Scientist: A lone cysteine sits in a loop at the site on our target, an FeS cluster biogenesis domain-containing protein from Secundilactobacillus.

The target sequence is: MTELTMSSDVQARLSKRLGEHSQLILDFDDGVGAYSKVGVCSLDVSFRLLIVDESQAVDPVYDDKLTSPLGDVLIKGYAANFVDEHPRLEANKFGLISLVTDTGVVDTNVEILDNVVLAN

The starting design, an 84-residue minibinder, is: STPYEERRAELLYMMRRLRRRMRLLRRFRRKNRRKKKVATDKKDLRNINEGLRIIRILLRQSRRVMRQLKRLLRENDEAEAAAN

Computed backbone of the complex, before any changes:
Amino acid sequence: MTELTMSSDVQARLSKRLGEHSQLILDFDDGVGAYSKVGVCSLDVSFRLLIVDESQAVDPVYDDKLTSPLGDVLIKGYAANFVDEHPRLEANKFGLISLVTDTGVVDTNVEILDNVVLAN
Amino acid sequence: STPYEERRAELLYMMRRLRRRMRLLRRFRRKNRRKKKVATDKKDLRNINEGLRIIRILLRQSRRVMRQLKRLLRENDEAEAAAN
């Protein structure tokens, strides 16, 4: 099973937001944004970190997982193939989180979204 | 700088980001095609095939946006020439 490693500062930031009943999701945003000049800022390949309450129904598309220092991280099964065998979250001095894989950086601004409700 | 120069720089920046995304998607596609050649587990094959399907959709969308950006760049260049 693939491990998602994390720099110490990413672990600290996530630990502050995680509750006892929280579930982490590494979400590949396959609805990448607008194709007009107004919305083109979301044209990067995007991953997000979602923090959800374990009690809510999780979309069954998140049918695979990564291990991590903070517990299991759910992922879409097809997206697990995008992160290689050694995915890592690192933060820079400005607090932006990058997702780095064996083949290089795949995202330079991984957002953390907490209190997410996965309706529908 | 002129409004035409500023818009050209913005459009070229968006095109650079989109080219980077397309390169990453093509890298994901090559990796998944290689994995498909040797995969035997049914769950792995389903994930590989779904990943290839999503990549195809995203590349099609990216090509469409690239064509739009190229058209906007051409229109900006024509407007600049008409103003000069």

Colleague: Every structure and binding effect we discuss is a computed prediction, with no laboratory measurement behind it.

Scientist: What do N47T and G51Y do in the binder's second helix?

Colleague: The start has no reliable placement on the target, so neither original residue has assignable contacts. The pair is predicted to be deleterious. Placement stays uncertain, leaving no structural explanation.

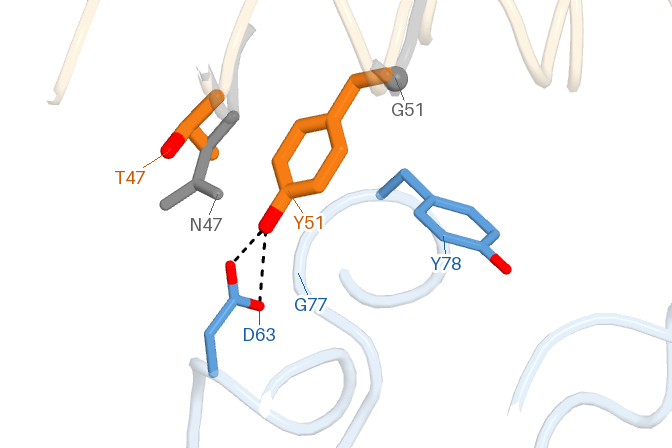
G51Y and N47T near target Asp63, Gly77 and Tyr78, with the old binder overlaid on the new pose, old side chains gray, new ones orange and target residues blue. Here and below, any dashes link polar atoms that lie close in one sampled model; the text follows the consensus of the predictions, so the two can differ.

Scientist: How about L24H in the first helix with E50N in the second?

Colleague: Computed binding goes down, again without trustworthy contacts. The start remains the parent, the best design so far, on which each candidate is built.

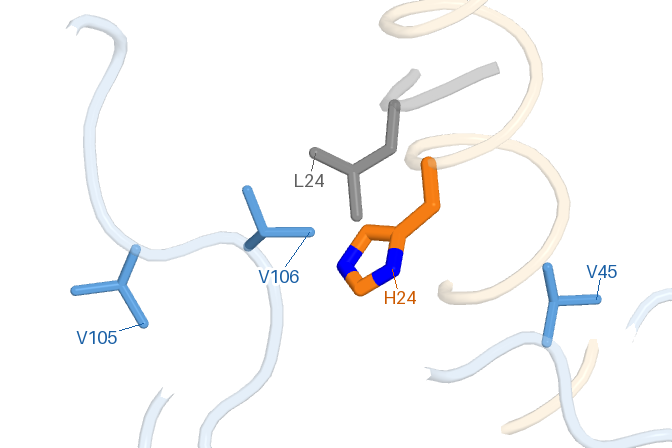
L24H with target Val45, Val105 and Val106.

Scientist: And L24E with K35H, both in the first helix?

Colleague: This candidate is predicted to bind worse. Its position is too uncertain to say why.

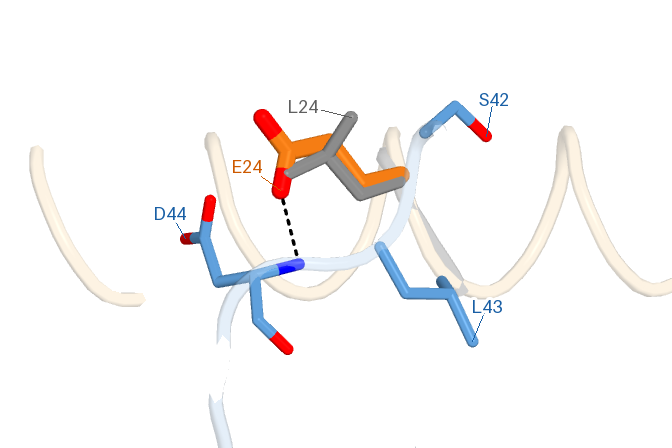
L24E with target Ser42, Leu43 and Asp44, the old binder overlaid on the new pose.

Scientist: What about R21K with L24I, in that same helix?

Colleague: Computed binding goes up sharply, and the binder takes a defined position. Its Lys21 hydrogen-bonds to the backbone of target Ser42 and lies along Leu43, Asp44 and Val45. Its Ile24 rests against target Val45 and Val106. Lysine's slender chain may fit that loop while branched isoleucine suits the valines, but their contributions cannot be separated. Both carry forward.

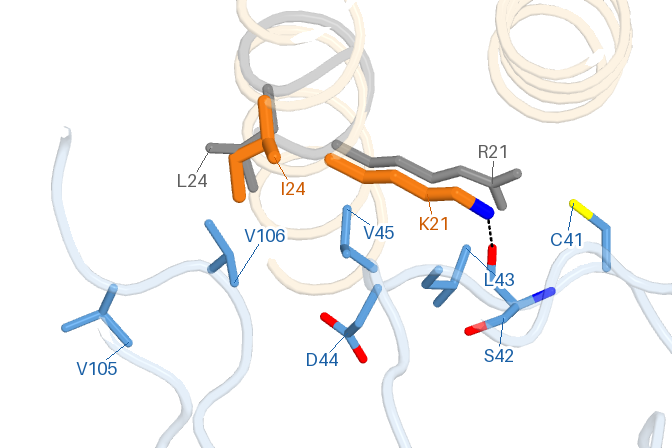
R21K and L24I with target Ser42, Leu43, Asp44, Val45 and Val106.

Scientist: In the second helix, Glu50 lies against target Tyr78. What does E50V do?

Colleague: It is predicted to be neutral and is not kept. Valine still meets Tyr78, and binder Leu25 now touches target Val45. The glutamate's charge seems dispensable.

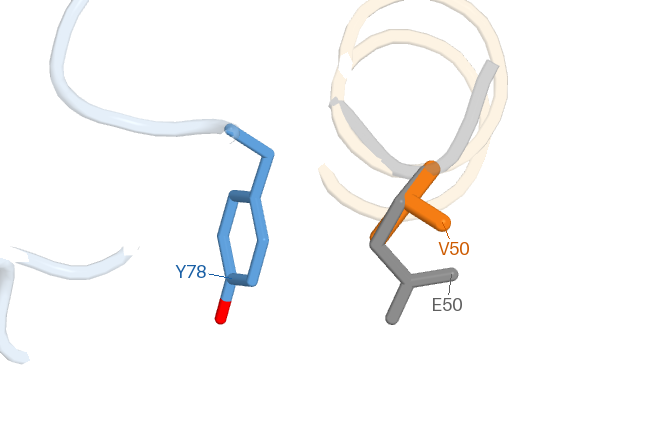
E50V beside target Tyr78.

Scientist: In the first helix, Arg17 touches target Leu43 and forms a salt bridge with Asp44, while binder Arg27 meets target Thr103. What follows from R17W with R27N?

Colleague: The candidate is predicted to bind far worse and loses its defined placement. Removing two positive charges near an acidic surface may be responsible, though either change could dominate.

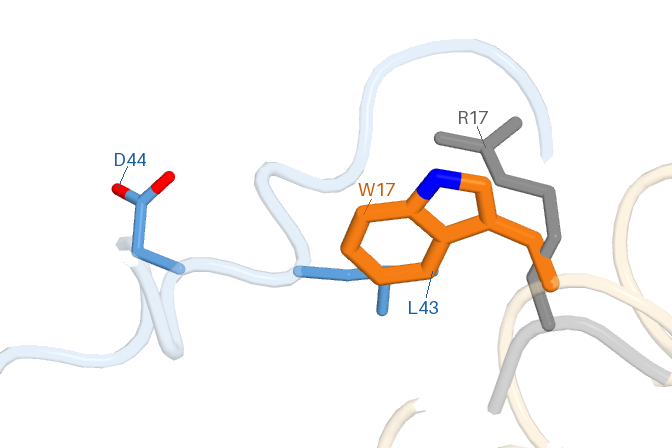
R17W with target Leu43 and Asp44.

Scientist: Ile55, in the second helix, contacts target Phe82. How does I55W fare?

Colleague: Computed binding drops steeply, and the model cannot place the binder reliably. The space beside Phe82 probably accommodates isoleucine but not a bulky double ring.

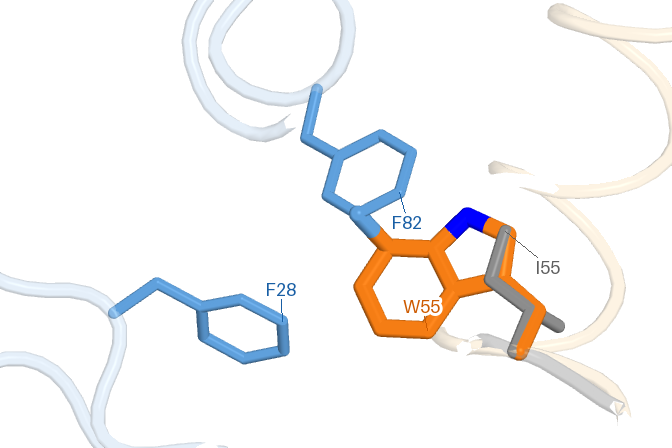
I55W with target Phe28 and Phe82.

Scientist: Binder Lys21 holds the target's Ser42 loop, and binder Arg27 touches target Thr103. What about K21T with R27H?

Colleague: Together they are predicted to be strongly deleterious, leaving no dependable pose. Threonine is probably too short to reproduce lysine's backbone hydrogen bond, but the histidine may also contribute.

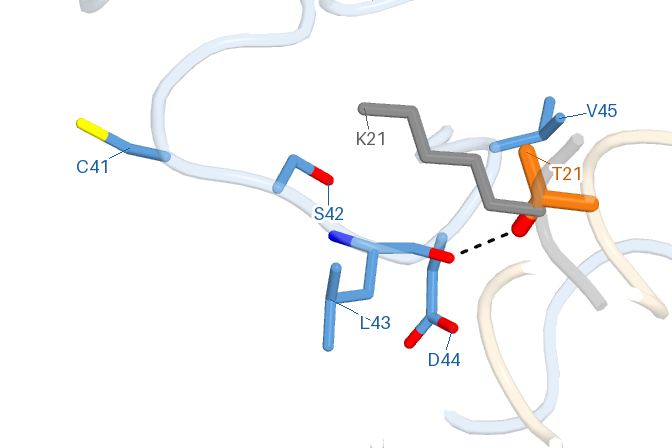
K21T with the target loop from Cys41 to Val45.

Scientist: Asn47, in the second helix, sits against target Gly77 and Tyr78. What does N47L do?

Colleague: It is predicted to be beneficial and joins the parent. Leucine keeps only the Gly77 contact, while binder Leu25 picks up target Val45. Glycine leaves the target helix's backbone exposed, and a nonpolar side chain may cover it better.

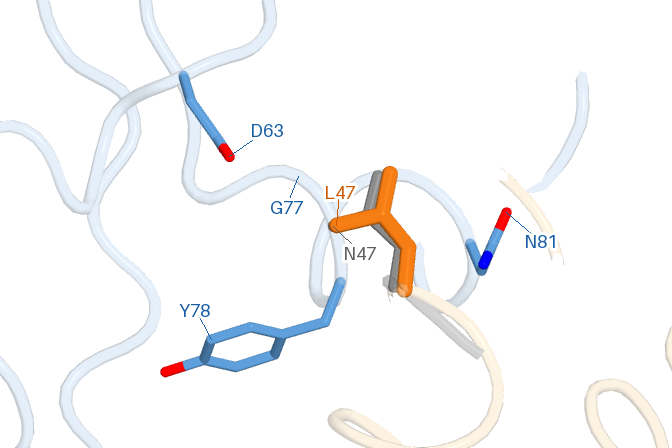
N47L with target Asp63, Gly77, Tyr78 and Asn81.

Scientist: The binder's Phe28, in the first helix, contacts target Phe82 and Val106. Its Val65, in the second, just grazes target Leu43. What happens with F28W and V65I?

Colleague: Computed binding goes up, making this the new parent. Binder Trp28 retains both contacts, adds the target's own Phe28, Val45 and Phe47, and hydrogen-bonds to the Phe82 backbone. Binder Ile65 reaches target Cys41. Elsewhere, binder Lys31 trades packing against target Asp84 for a salt bridge with Glu85, and binder Leu25 leaves target Val45. Tryptophan plausibly fills the hydrophobic pocket while its ring NH anchors it, although I65 may share the credit.

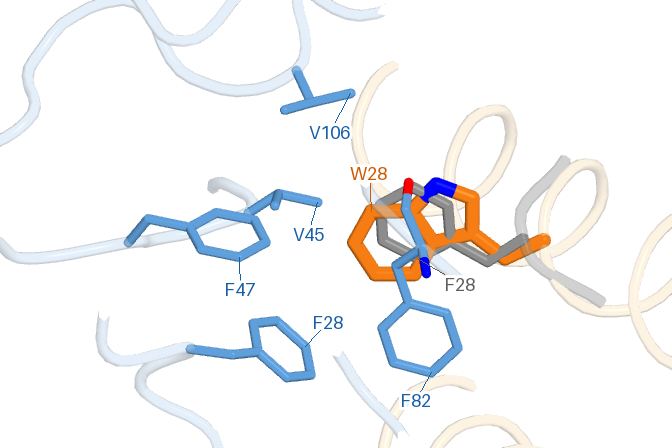
F28W among target Phe28, Val45, Phe47, Phe82 and Val106.

Scientist: What does R17W do alone, replacing the arginine that meets target Leu43 and Asp44?

Colleague: That candidate is predicted to bind much worse. Tryptophan touches Asp44 but cannot form a salt bridge, and the Leu43 contact disappears. Binder Arg20 pairs with Asp44 instead, apparently without making up the loss.

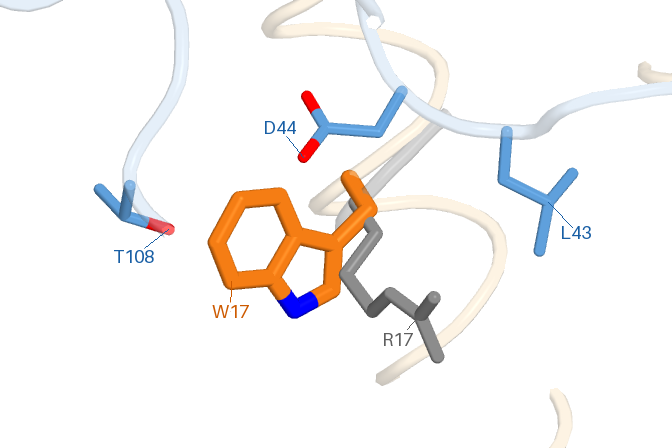
R17W with target Leu43, Asp44 and Thr108.

Scientist: Binder Leu47 covers target Gly77, and Ile54, also in the second helix, contacts target Asp30 and Tyr78. What about L47D with I54Q?

Colleague: The pair is predicted to be deleterious. Binder Asp47 touches target Gly77 and Tyr78 but lies close to Asp63 and Asp64, suggesting charge repulsion. Binder Gln54 keeps only the Tyr78 contact.

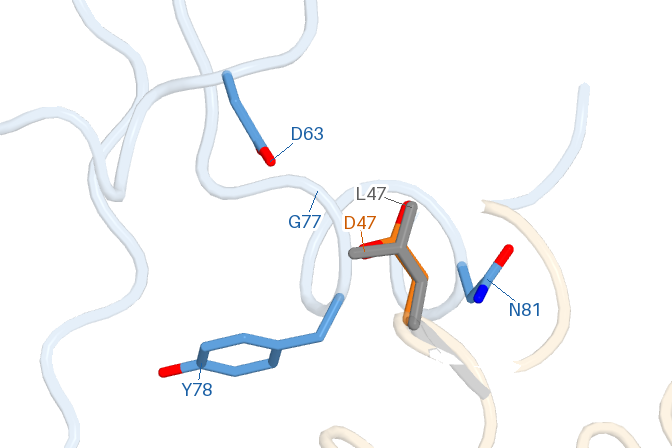
L47D with target Asp63, Gly77, Tyr78 and Asn81.

Scientist: And L47N with I54Q, replacing those same residues?

Colleague: Computed binding is about level, so the parent stays. Binder Asn47 meets target Gly77 and Tyr78, and binder Gln54 meets Tyr78. Only position 47 differs from the previous candidate, which supports the repulsion idea. Leucine's earlier advantage may depend on its surroundings or be offset here by the glutamine.

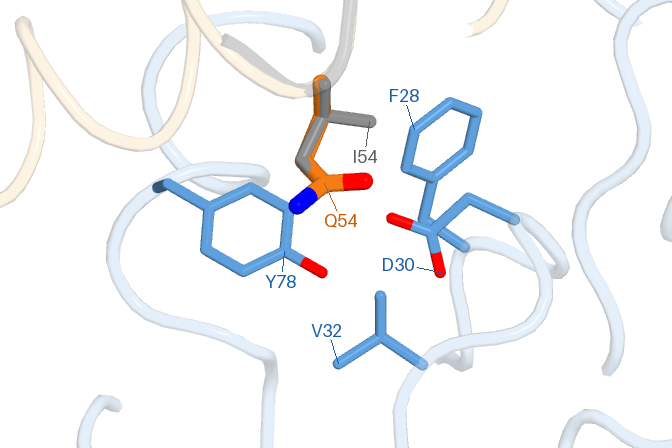
I54Q with target Phe28, Asp30, Val32 and Tyr78.

Scientist: Leu18, in the first helix, leans on target Leu43. How does L18Y fare?

Colleague: It is predicted to be strongly deleterious. Tyrosine keeps that contact and adds a hydrogen bond to the backbone of target Cys41, but binder Lys21 loses touch with Leu43. The large ring may crowd the loop, costing more than the new bond returns.

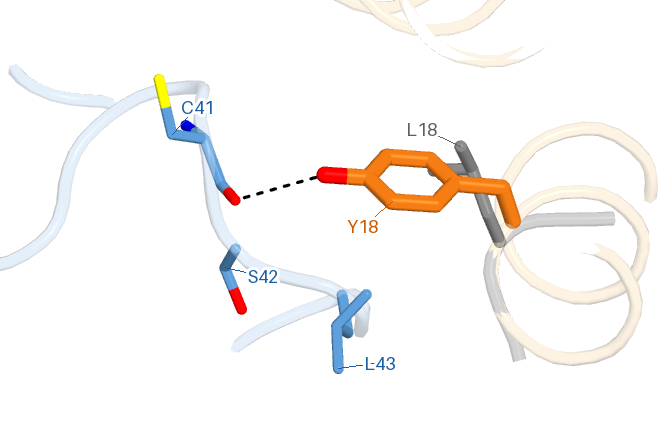
L18Y with target Cys41, Ser42 and Leu43.

Scientist: What about L18G, at that same contact?

Colleague: Predicted binding hardly moves, and leucine stays in the parent. Glycine scarcely reaches target Leu43, so packing from this position seems to matter little.

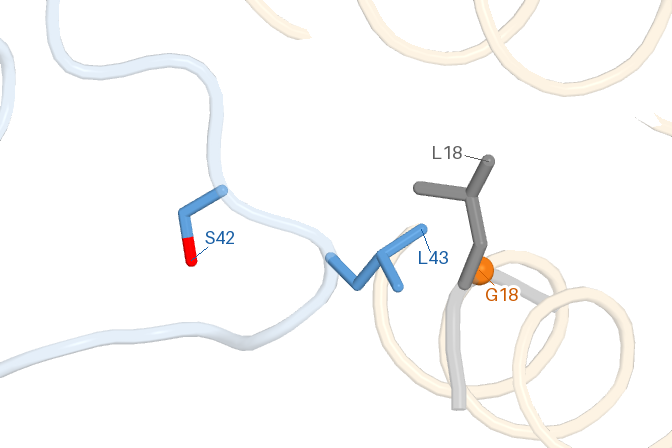
L18G with target Ser42 and Leu43.

Scientist: Back at binder Glu50, against target Tyr78, what does E50W do?

Colleague: It is predicted to be neutral and is not carried forward. Tryptophan still meets Tyr78. Binder Lys21 gains a hydrogen bond to the backbone of target Gly39, and binder Leu58 and Gln61 reach target Val40. These extra contacts bring no computed benefit, and position 50 again looks tolerant.

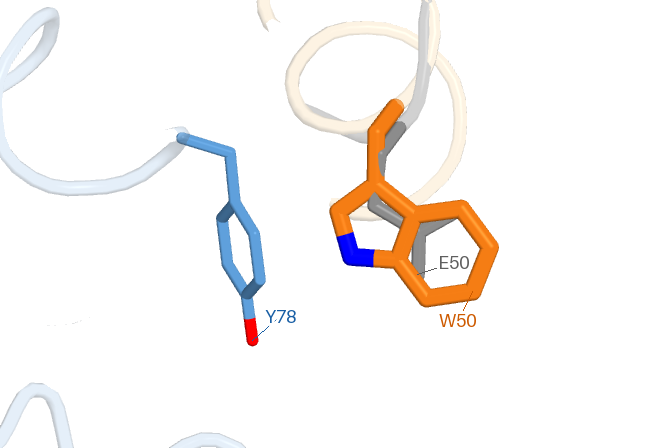
E50W beside target Tyr78.

Scientist: Binder Arg17 engages target Leu43 and Asp44, and binder Ile54 meets target Asp30 and Tyr78. What about R17G with I54R?

Colleague: Computed binding goes down. Glycine only brushes Leu43 and Asp44, while binder Arg54 lies against target Val32 and Tyr78. The lost salt bridge is a likely cause, though the two changes are not separated.

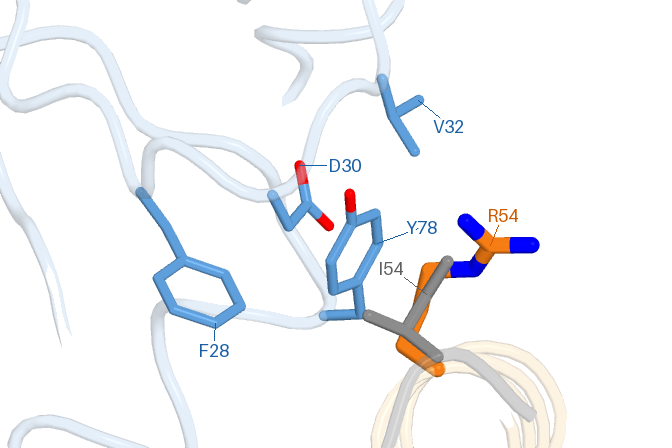
I54R with target Phe28, Asp30, Val32 and Tyr78.

Scientist: And R17K, replacing that same arginine?

Colleague: This candidate is predicted to bind worse. Lysine preserves both the packing on target Leu43 and the salt bridge with Asp44, so the contacts do not explain it. Perhaps arginine's broad, flat charged group offers better geometry.

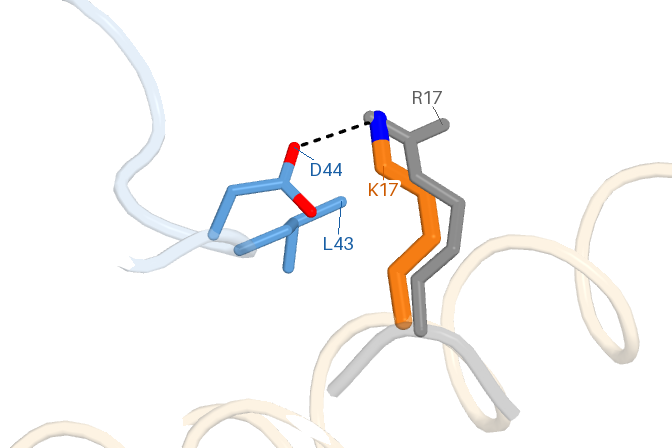
R17K with target Leu43 and Asp44.

Scientist: Binder Leu18 and Ile55 touch target Leu43 and Phe82, respectively. What do L18F and I55E do together?

Colleague: Computed binding falls sharply, and the placement becomes unreliable. Phenylalanine might crowd the loop, as proposed for tyrosine, and glutamate might put a charge against a nonpolar ring. Either could account for it.

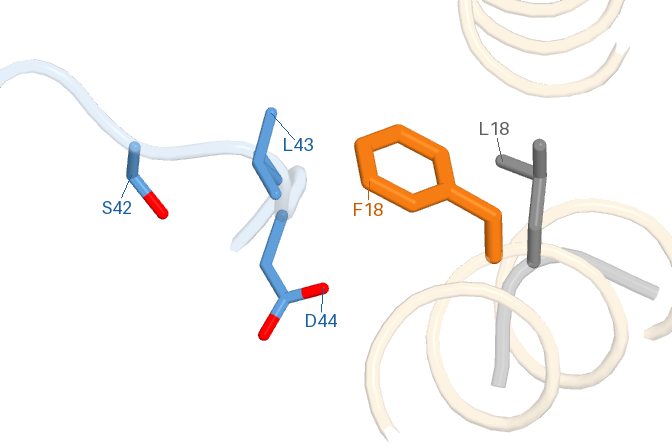
L18F with target Ser42, Leu43 and Asp44.

Scientist: Which design ranks best overall?

Colleague: The one carrying R21K, L24I, F28W, N47L and V65I. It is predicted to bind far better than the start, with a confidently modelled interface.

Its sequence is: STPYEERRAELLYMMRRLRRKMRILRRWRRKNRRKKKVATDKKDLRLINEGLRIIRILLRQSRRIMRQLKRLLRENDEAEAAAN

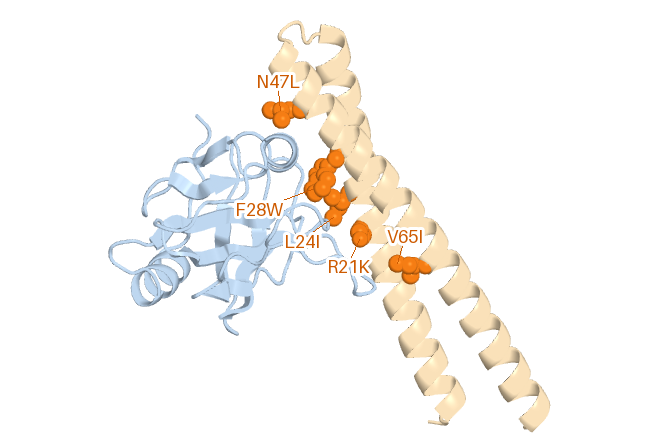
The whole final complex, with the target pale blue, the binder pale orange and side chains that differ from the start as orange spheres.

Scientist: So what does this target want from a binder?

Colleague: The predictions favor a nonpolar center flanked by positive charges. On the binder's first helix, that means Trp28 in the pocket around target Phe82, Ile24 against the valines, and Lys21 reaching the loop backbone, though each arrives as part of a pair. Position 17 favors arginine beside target Asp44, even over lysine, and binder Lys31 pairs with target Asp84 and Glu85.

On the second helix, the predictions favor medium-sized nonpolar side chains: binder Ile55 against target Phe82 and, less certainly, binder Leu47 and Ile65 against target Gly77 and Cys41. Binder position 50 accepts varied chemistry, and position 18 tolerates losing its side chain. The things to avoid are aromatic rings at binder positions 17, 18 and 55, and negative charge at 47 or, possibly, 55.